Target, an HTH gntR-type domain-containing protein from Acinetobacter: MAFQYQILANQIAKKIRSGEIQPNQKLNSLRIFSKNHNISMTTAKACYELLESQGLIFVKYKSGYFVRTNQEQIRNKSVFQFILNSYHIQEK

Starting binder, a nanobody of 116 residues: EVKLVESGGGLVQPGGSLRLSCAASGSLSSFVVVGWYRQTPGKQRDLVADILSRGLKVYGDSVKGRFTISRDNTKNTVYLQMNSLKPEDTAVYYCYGLDRNGREYWGQGTQVTVSS

Modelled complex:
């Protein structure tokens, strides 16, 4: 099966963009996500890393993965992406 | 616009090795995923190996342990080392890239044929 982690990431991305998964909502841990979808930890990590790299979710130190706000998602164009990278990267 | 160009394909006997290269015309660091996919006639492209921007590698089940993906950002090149090749590995191999905006980039493909 090709693209399994990308297929899962796209499914989650659609739910985030539609509002089914709400802004600031905490996602399942990688372990729970892996169990619920019957996938390897590597596949689960790849899925969340892809979502994070696309600006849809973020990690809070010691708290887990969370959905970014709609404002951040809507403004994910070239200019706003630069601003988000500056804020997010520098705070860490 | 970034372009991906594969090289290193060819004919090899079972048990042999090949190394594929994919040269990018722009910076590889702009991709969130780079990788290799393969296709036989009449079938969909299958994952061979991806490498994510933080270095996580994802392999297709049939190549795990035999193939190794790597990249050299200073040369803007992605490599696929293929060892212990089998006839089932015969396919067109495509270099793949995905950028932050979700845009997909595909190379032209290079033929790998494993045959006695």

Numbering runs sequentially along each chain, without an antibody numbering scheme, and residues belong to the binder unless marked as the target's. All structures and effects here come from computation, and none has been confirmed by experiment.

The site spans the target's N-terminus and a helical surface running from about T42 to Q54. In the starting design, framework residues Y37 and L47 rest on target F3, and V32 of CDR1 meets target S53. CDR2 supplies the other contacts: D50 hydrogen-bonds to target Y5 and Q6, R54 forms a salt bridge with target E52, and L52, L56 and V58 together cover target Y5, K45, A46 and E49. Each variant is built on, and compared with, the best design so far, called the incumbent.

## Variant 1

S53->K and R54->S alter CDR2, where S53 has no stable contact and R54 pairs with target E52. Carrying these edits, the binder is predicted to attach about as firmly as the incumbent, which stays. K53 grazes target E49, while S54 hydrogen-bonds to it through both side chain and backbone. These bonds may make up for the lost salt bridge.

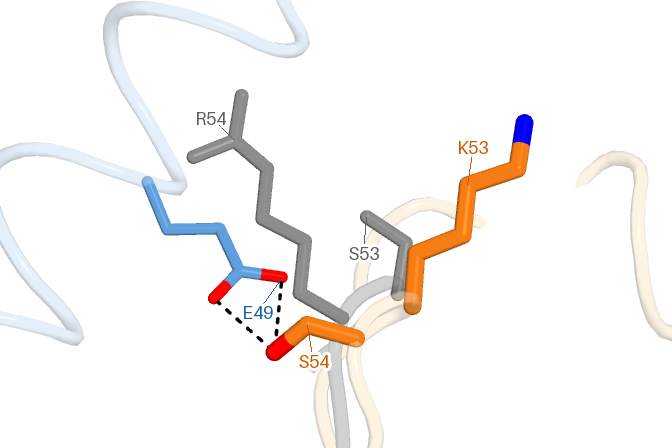
R54->S and S53->K near target E49, with the old binder laid onto the new pose; old side chains are gray, new ones orange and target residues blue. Dashes in these pictures mark polar contacts in a single prediction; the text follows the consensus of the predictions, so the two can differ.

## Variant 2

V32->M and V58->Q replace valines that lie against target S53 and Y5, respectively. The variant's predicted binding underperforms the incumbent's, and it is dropped. The pose shifts, with M32 reaching target L50, S53, Q54 and V79, and Q58 touching target Y5 and A46. The wider contacts do not explain the decline, although polar glutamine may suit this patch less well than valine.

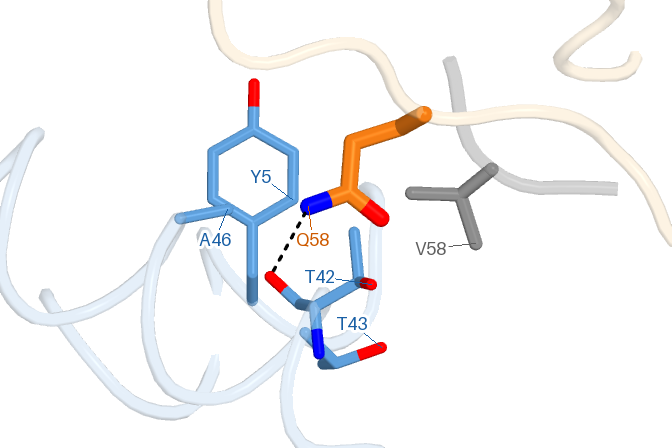
V58->Q with target Y5, T42, T43 and A46.

## Variant 3

R54->N removes the partner of target E52, and L56->I changes a leucine covering target K45, A46 and E49. Together they weaken modelled binding and are discarded. No reliable pose emerges. Since variant 1 tolerates losing the arginine, isoleucine's branch near the backbone is a plausible cause, but asparagine cannot be excluded.

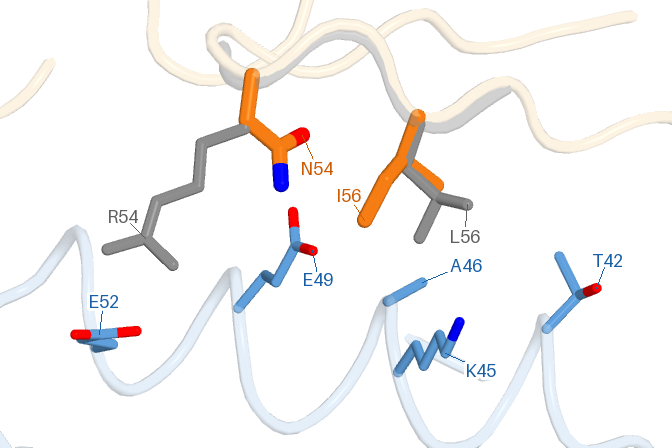
L56->I and R54->N on the earlier design's pose, with target K45, A46, E49 and E52.

## Variant 4

V58->N changes a contact with target Y5, and L98->F enlarges a CDR3 residue that only brushes target L50. This variant is predicted to be a far weaker binder, and the incumbent stands. Its placement is uncertain. Asparagine may cover the tyrosine ring poorly, or the rigid phenylalanine may not fit.

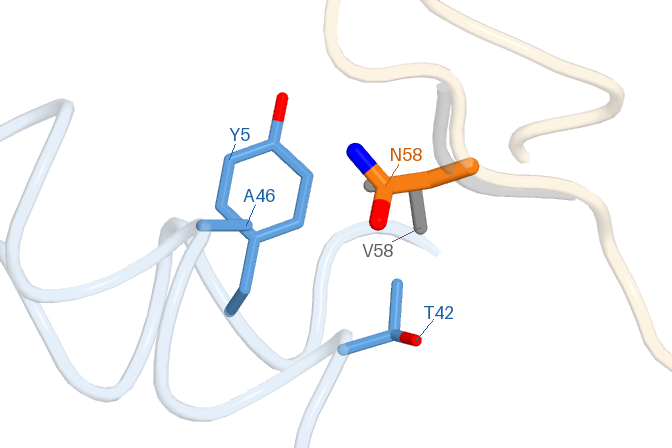
V58->N on the earlier design's pose, with target Y5, T42 and A46.

## Variant 5

V32->Y and L52->Y put aromatic rings where valine meets target S53 and leucine meets target Y5 and A46. As a result, predicted affinity is lost, and neither edit is kept. The complex has no dependable arrangement, possibly because these positions leave too little room for tyrosine.

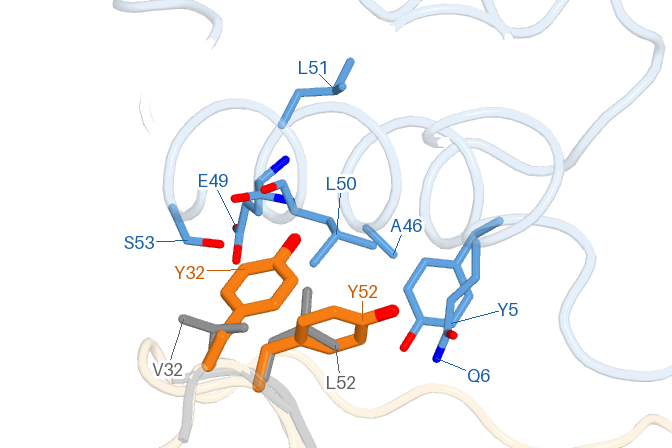
L52->Y and V32->Y on the earlier design's pose, with target Y5, A46, L50 and S53.

## Variant 6

N101->I and G102->S change two CDR3 residues with no lasting target contact. With this pair, the binder is expected to hold the target more tightly, and the variant becomes the incumbent. I101 lies against target F80, and S102 hydrogen-bonds to target Q54. The pose shifts, bringing V32 and L98 onto target L50 while L47 leaves target A2. Engaging an idle part of the loop probably helps, although the two edits cannot be credited separately.

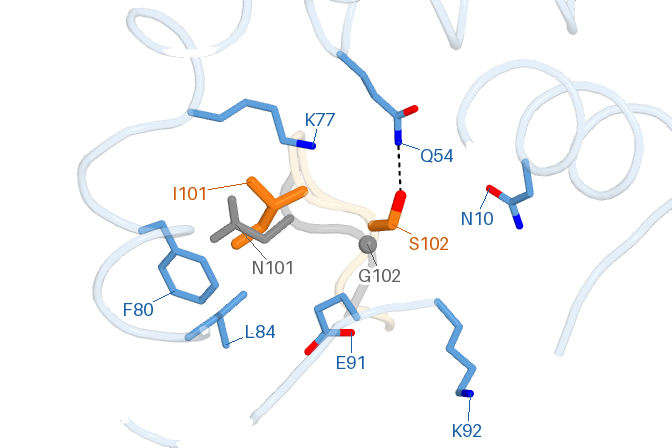
G102->S and N101->I with target Q54, K77 and F80.

## Variant 7

D50->Y replaces an aspartate that rests on and hydrogen-bonds to target Y5, and S102->R replaces the serine bonded to target Q54. Carrying both, the binder is predicted to attach much less firmly, so they are set aside. No trustworthy pose is found. Each edit swaps a short hydrogen-bonding group for a bulky one, and either could disrupt the fit.

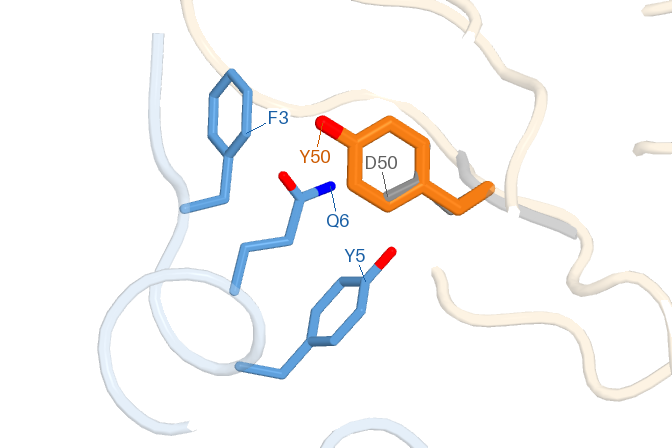
D50->Y on the earlier design's pose, with target F3, Y5 and Q6.

## Variant 8

V33->E changes a CDR1 residue lightly touching target Y5, Q6 and L50, while R103->S changes one without a stable contact. Computed binding falls far short of the incumbent's, and the variant is dropped. Its binding geometry is unresolved. A likely cost is placing a charge in the largely nonpolar space between target Y5 and L50.

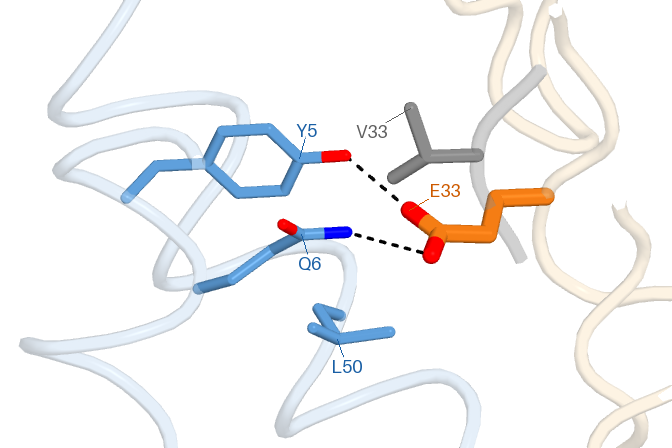
V33->E with target Y5, Q6 and L50.

## Variant 9

R54->K alters the salt bridge to target E52, and D99->S alters a glancing contact with target Q54. These edits leave predicted binding essentially as it is, and the incumbent remains. K54 keeps the salt bridge, S99 still grazes target Q54, and L47 regains target A2. Lysine appears able to stand in for arginine here.

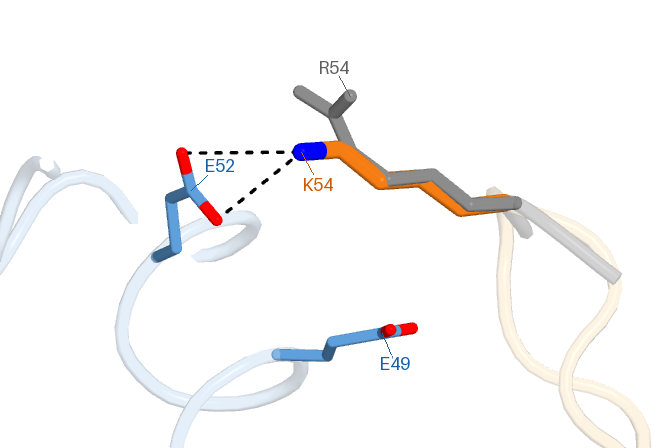
R54->K with target E49 and E52.

## Variant 10

S53->A changes a residue now just touching target S53, and I101->F changes the contact with target F80. The variant is about level with the incumbent in modelled binding and is not adopted. A53 makes no stable contact, and F101 lies against target K77 instead. Q44 gains target M1, while R100 loses a hydrogen bond to the backbone of target S53, so gains and losses may cancel.

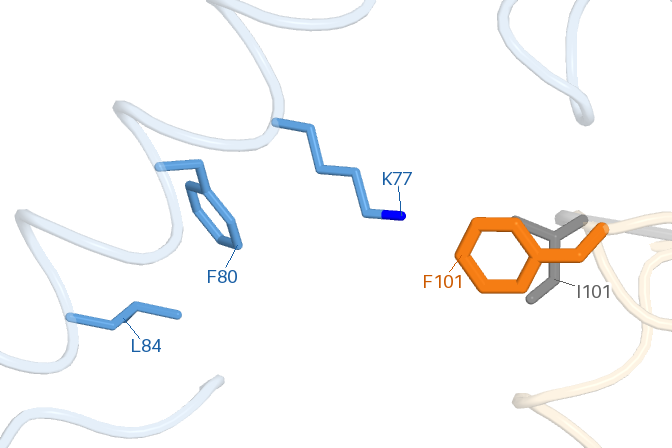
I101->F with target K77, F80 and L84.

## Variant 11

G55->R adds a side chain at a CDR2 position with no steady contact, and S102->D puts a charge on the partner of target Q54. Much predicted affinity is lost, and the incumbent is retained. The variant cannot be placed with confidence. Glycine may be needed for the CDR2 turn, or aspartate may be a poor substitute for the neutral hydroxyl.

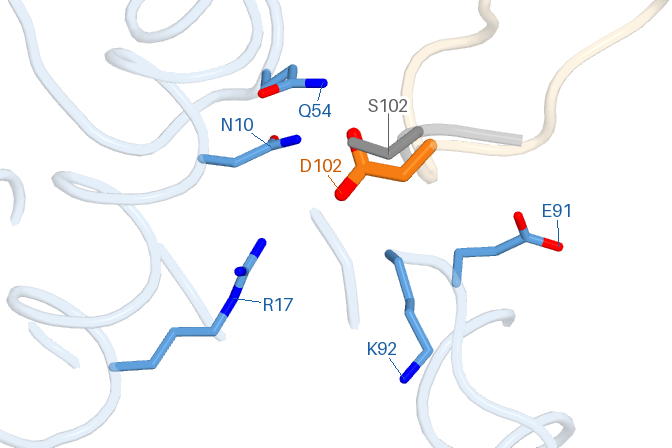
S102->D on the earlier design's pose, with target N10, R17, Q54, E91 and K92.

## Variant 12

S53->K and I101->H revisit the light contact with target S53 and the packing against target F80. The binder is expected to bind much like the incumbent, which stays. K53 finds no steady partner, H101 only skims target R75, and R100 again loses its bond to target S53. Taken with variant 10, this suggests that the F80 contact is dispensable.

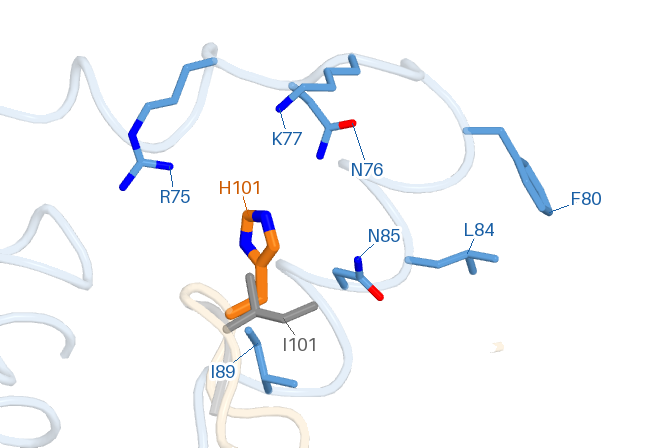
I101->H with target R75, K77 and F80.

## Variant 13

G55->R returns at the noncontacting glycine, now with V58->M at the valine on target Y5. With these edits, the binder is predicted to attach less firmly, and they are not kept. R55 forms a salt bridge with target E49, and M58 covers target F3 and Y5. The pose shifts, adding contacts at the target's N-terminus but separating R54 from target E52, L56 from target K45, and Y96 from target Q6. The new contacts apparently do not repay that rearrangement.

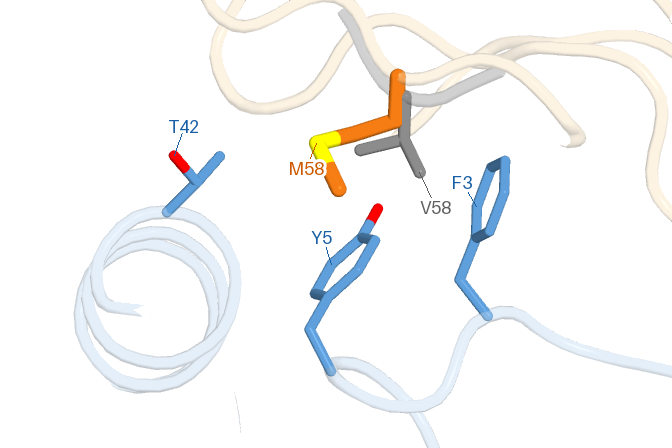
V58->M with target F3, Y5 and T42, with the old binder laid onto the new pose.

## Variant 14

D50->R reverses the charge beside target Y5, and S102->H puts a ring in place of the serine bonded to target Q54. Predicted binding greatly underperforms the incumbent's, and the pair is discarded. No convincing pose results. As in variant 7, the loss of two compact hydrogen-bonding residues is the likely cause, with their shares unknown.

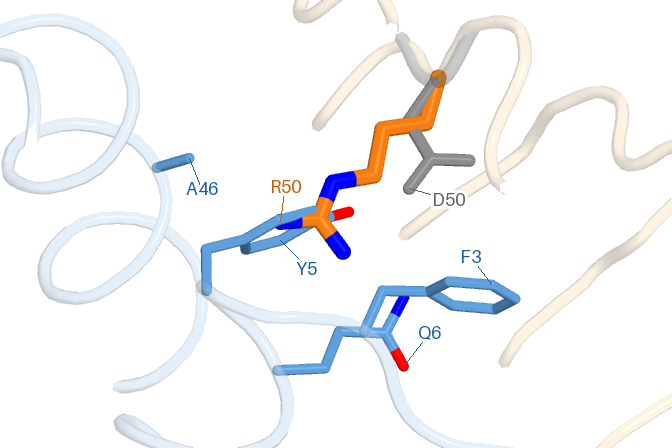
D50->R on the earlier design's pose, with target F3, Y5, Q6 and A46.

## Variant 15

Y96->N shortens a CDR3 residue hydrogen-bonded to target Q6, and R103->T replaces an arginine with no stable contact. The pair strengthens computed binding and is carried forward. Neither new residue holds a steady contact. Instead the pose shifts, so that L47 gains target M1 and A2 and D50 gains target F3, while L98 eases off target L50. Removing bulk may let the target's N-terminus settle closer.

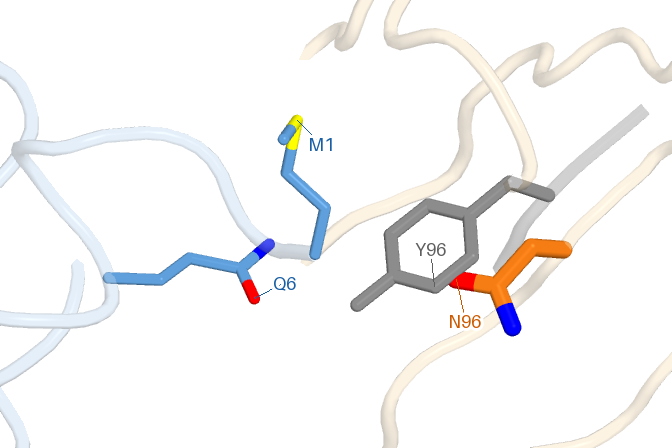
Y96->N with target M1 and Q6.

## Variant 16

L98->M and D99->T change neighbours that both brush target Q54, with L98 also grazing target L50. This variant is a stronger predicted binder and becomes the incumbent. M98 sits against target L50, while T99 stays marginal. Flexible methionine may reach the leucine where the phenylalanine of variant 4 could not be accommodated, though neither edit is tested alone.

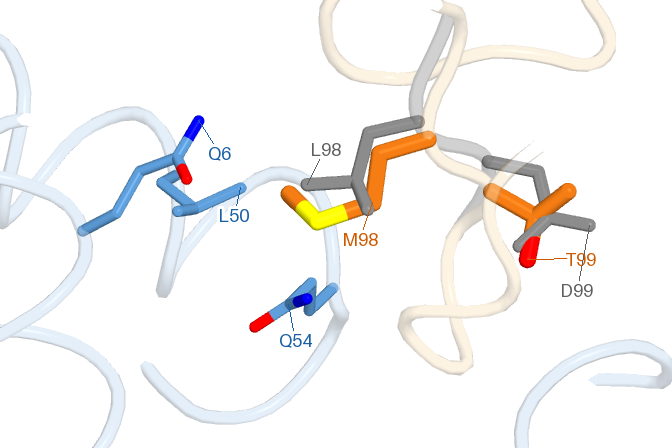
L98->M and D99->T with target Q6, L50 and Q54.

## Variant 17

L52->I changes the leucine on target Y5, A46 and E49, and R54->K changes the partner of target E52. Predicted affinity drops sharply, and the incumbent stands. There is no reliable pose. Because variant 9 tolerates K54, albeit in an earlier design, suspicion falls on isoleucine's different shape.

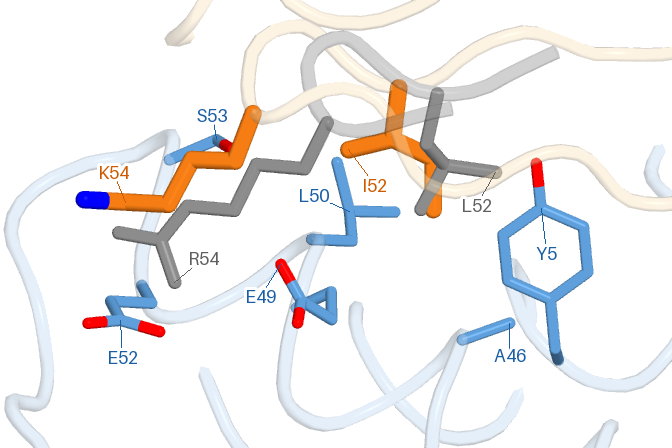
L52->I and R54->K with target Y5, A46, E49 and E52.

## Variant 18

G55->T replaces the noncontacting glycine, and Y59->T shortens a residue that just reaches target F3. The binder is expected to hold the target far more loosely, and both edits are dropped. Its position is undetermined. The sparse original contacts do not explain this, which points to a possible effect on the shape of CDR2.

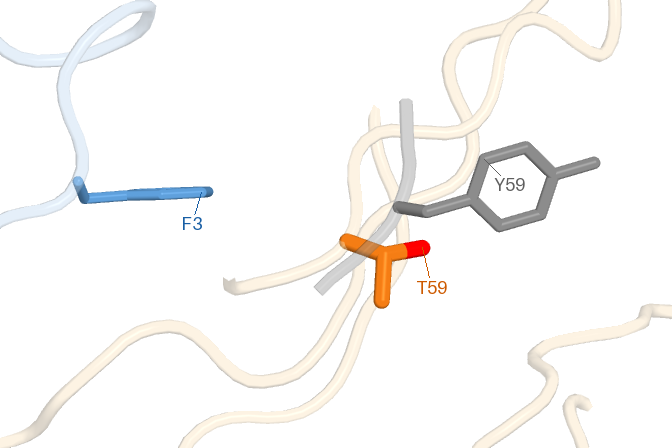
Y59->T with target F3.

## The resulting design

The best design overall is variant 16, which carries Y96->N, L98->M, D99->T, N101->I, G102->S and R103->T, all in CDR3. It has a confidently modelled interface and far better predicted binding than the start.

Final sequence: EVKLVESGGGLVQPGGSLRLSCAASGSLSSFVVVGWYRQTPGKQRDLVADILSRGLKVYGDSVKGRFTISRDNTKNTVYLQMNSLKPEDTAVYYCNGMTRISTEYWGQGTQVTVSS

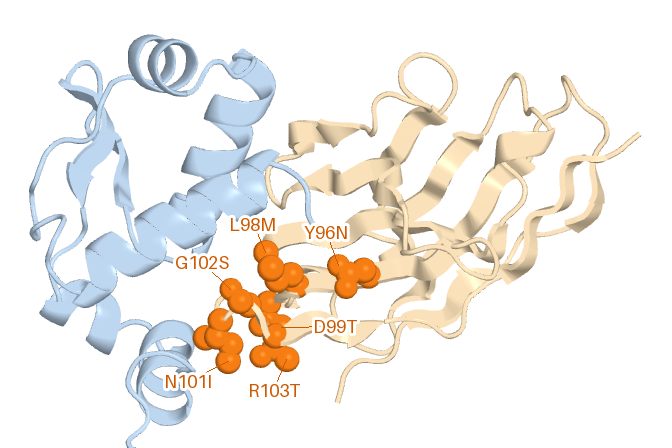
The whole final complex, with the target pale blue, the binder pale orange and side chains that differ from the start as orange spheres.

The predictions favor preserving the CDR2 core: compact, hydrogen-bonding D50 against target F3, Y5 and Q6, leucines at 52 and 56 over target A46 and E49, and valine at 58 on target F3 and Y5. Nonpolar L47 covers the target's N-terminus, and V32 meets target L50 and S53. R54 pairs with target E52, although lysine or a hydrogen-bonding serine can be tolerated there.

In CDR3, they favor a flexible nonpolar residue at 98 for target L50, R100 bonded to target S53 and Q54, a small hydroxyl at 102 for target Q54, and smaller side chains at 96 and 103. Positions 53 and 101 appear permissive.

Because the edits come in pairs, the cautions are inferences. The predictions argue against bulk at 32, 50 or 102, charge at 33 or 102, aromatic rings at 52 or 98, isoleucine at 52 or 56, and replacing G55, V58 or Y59.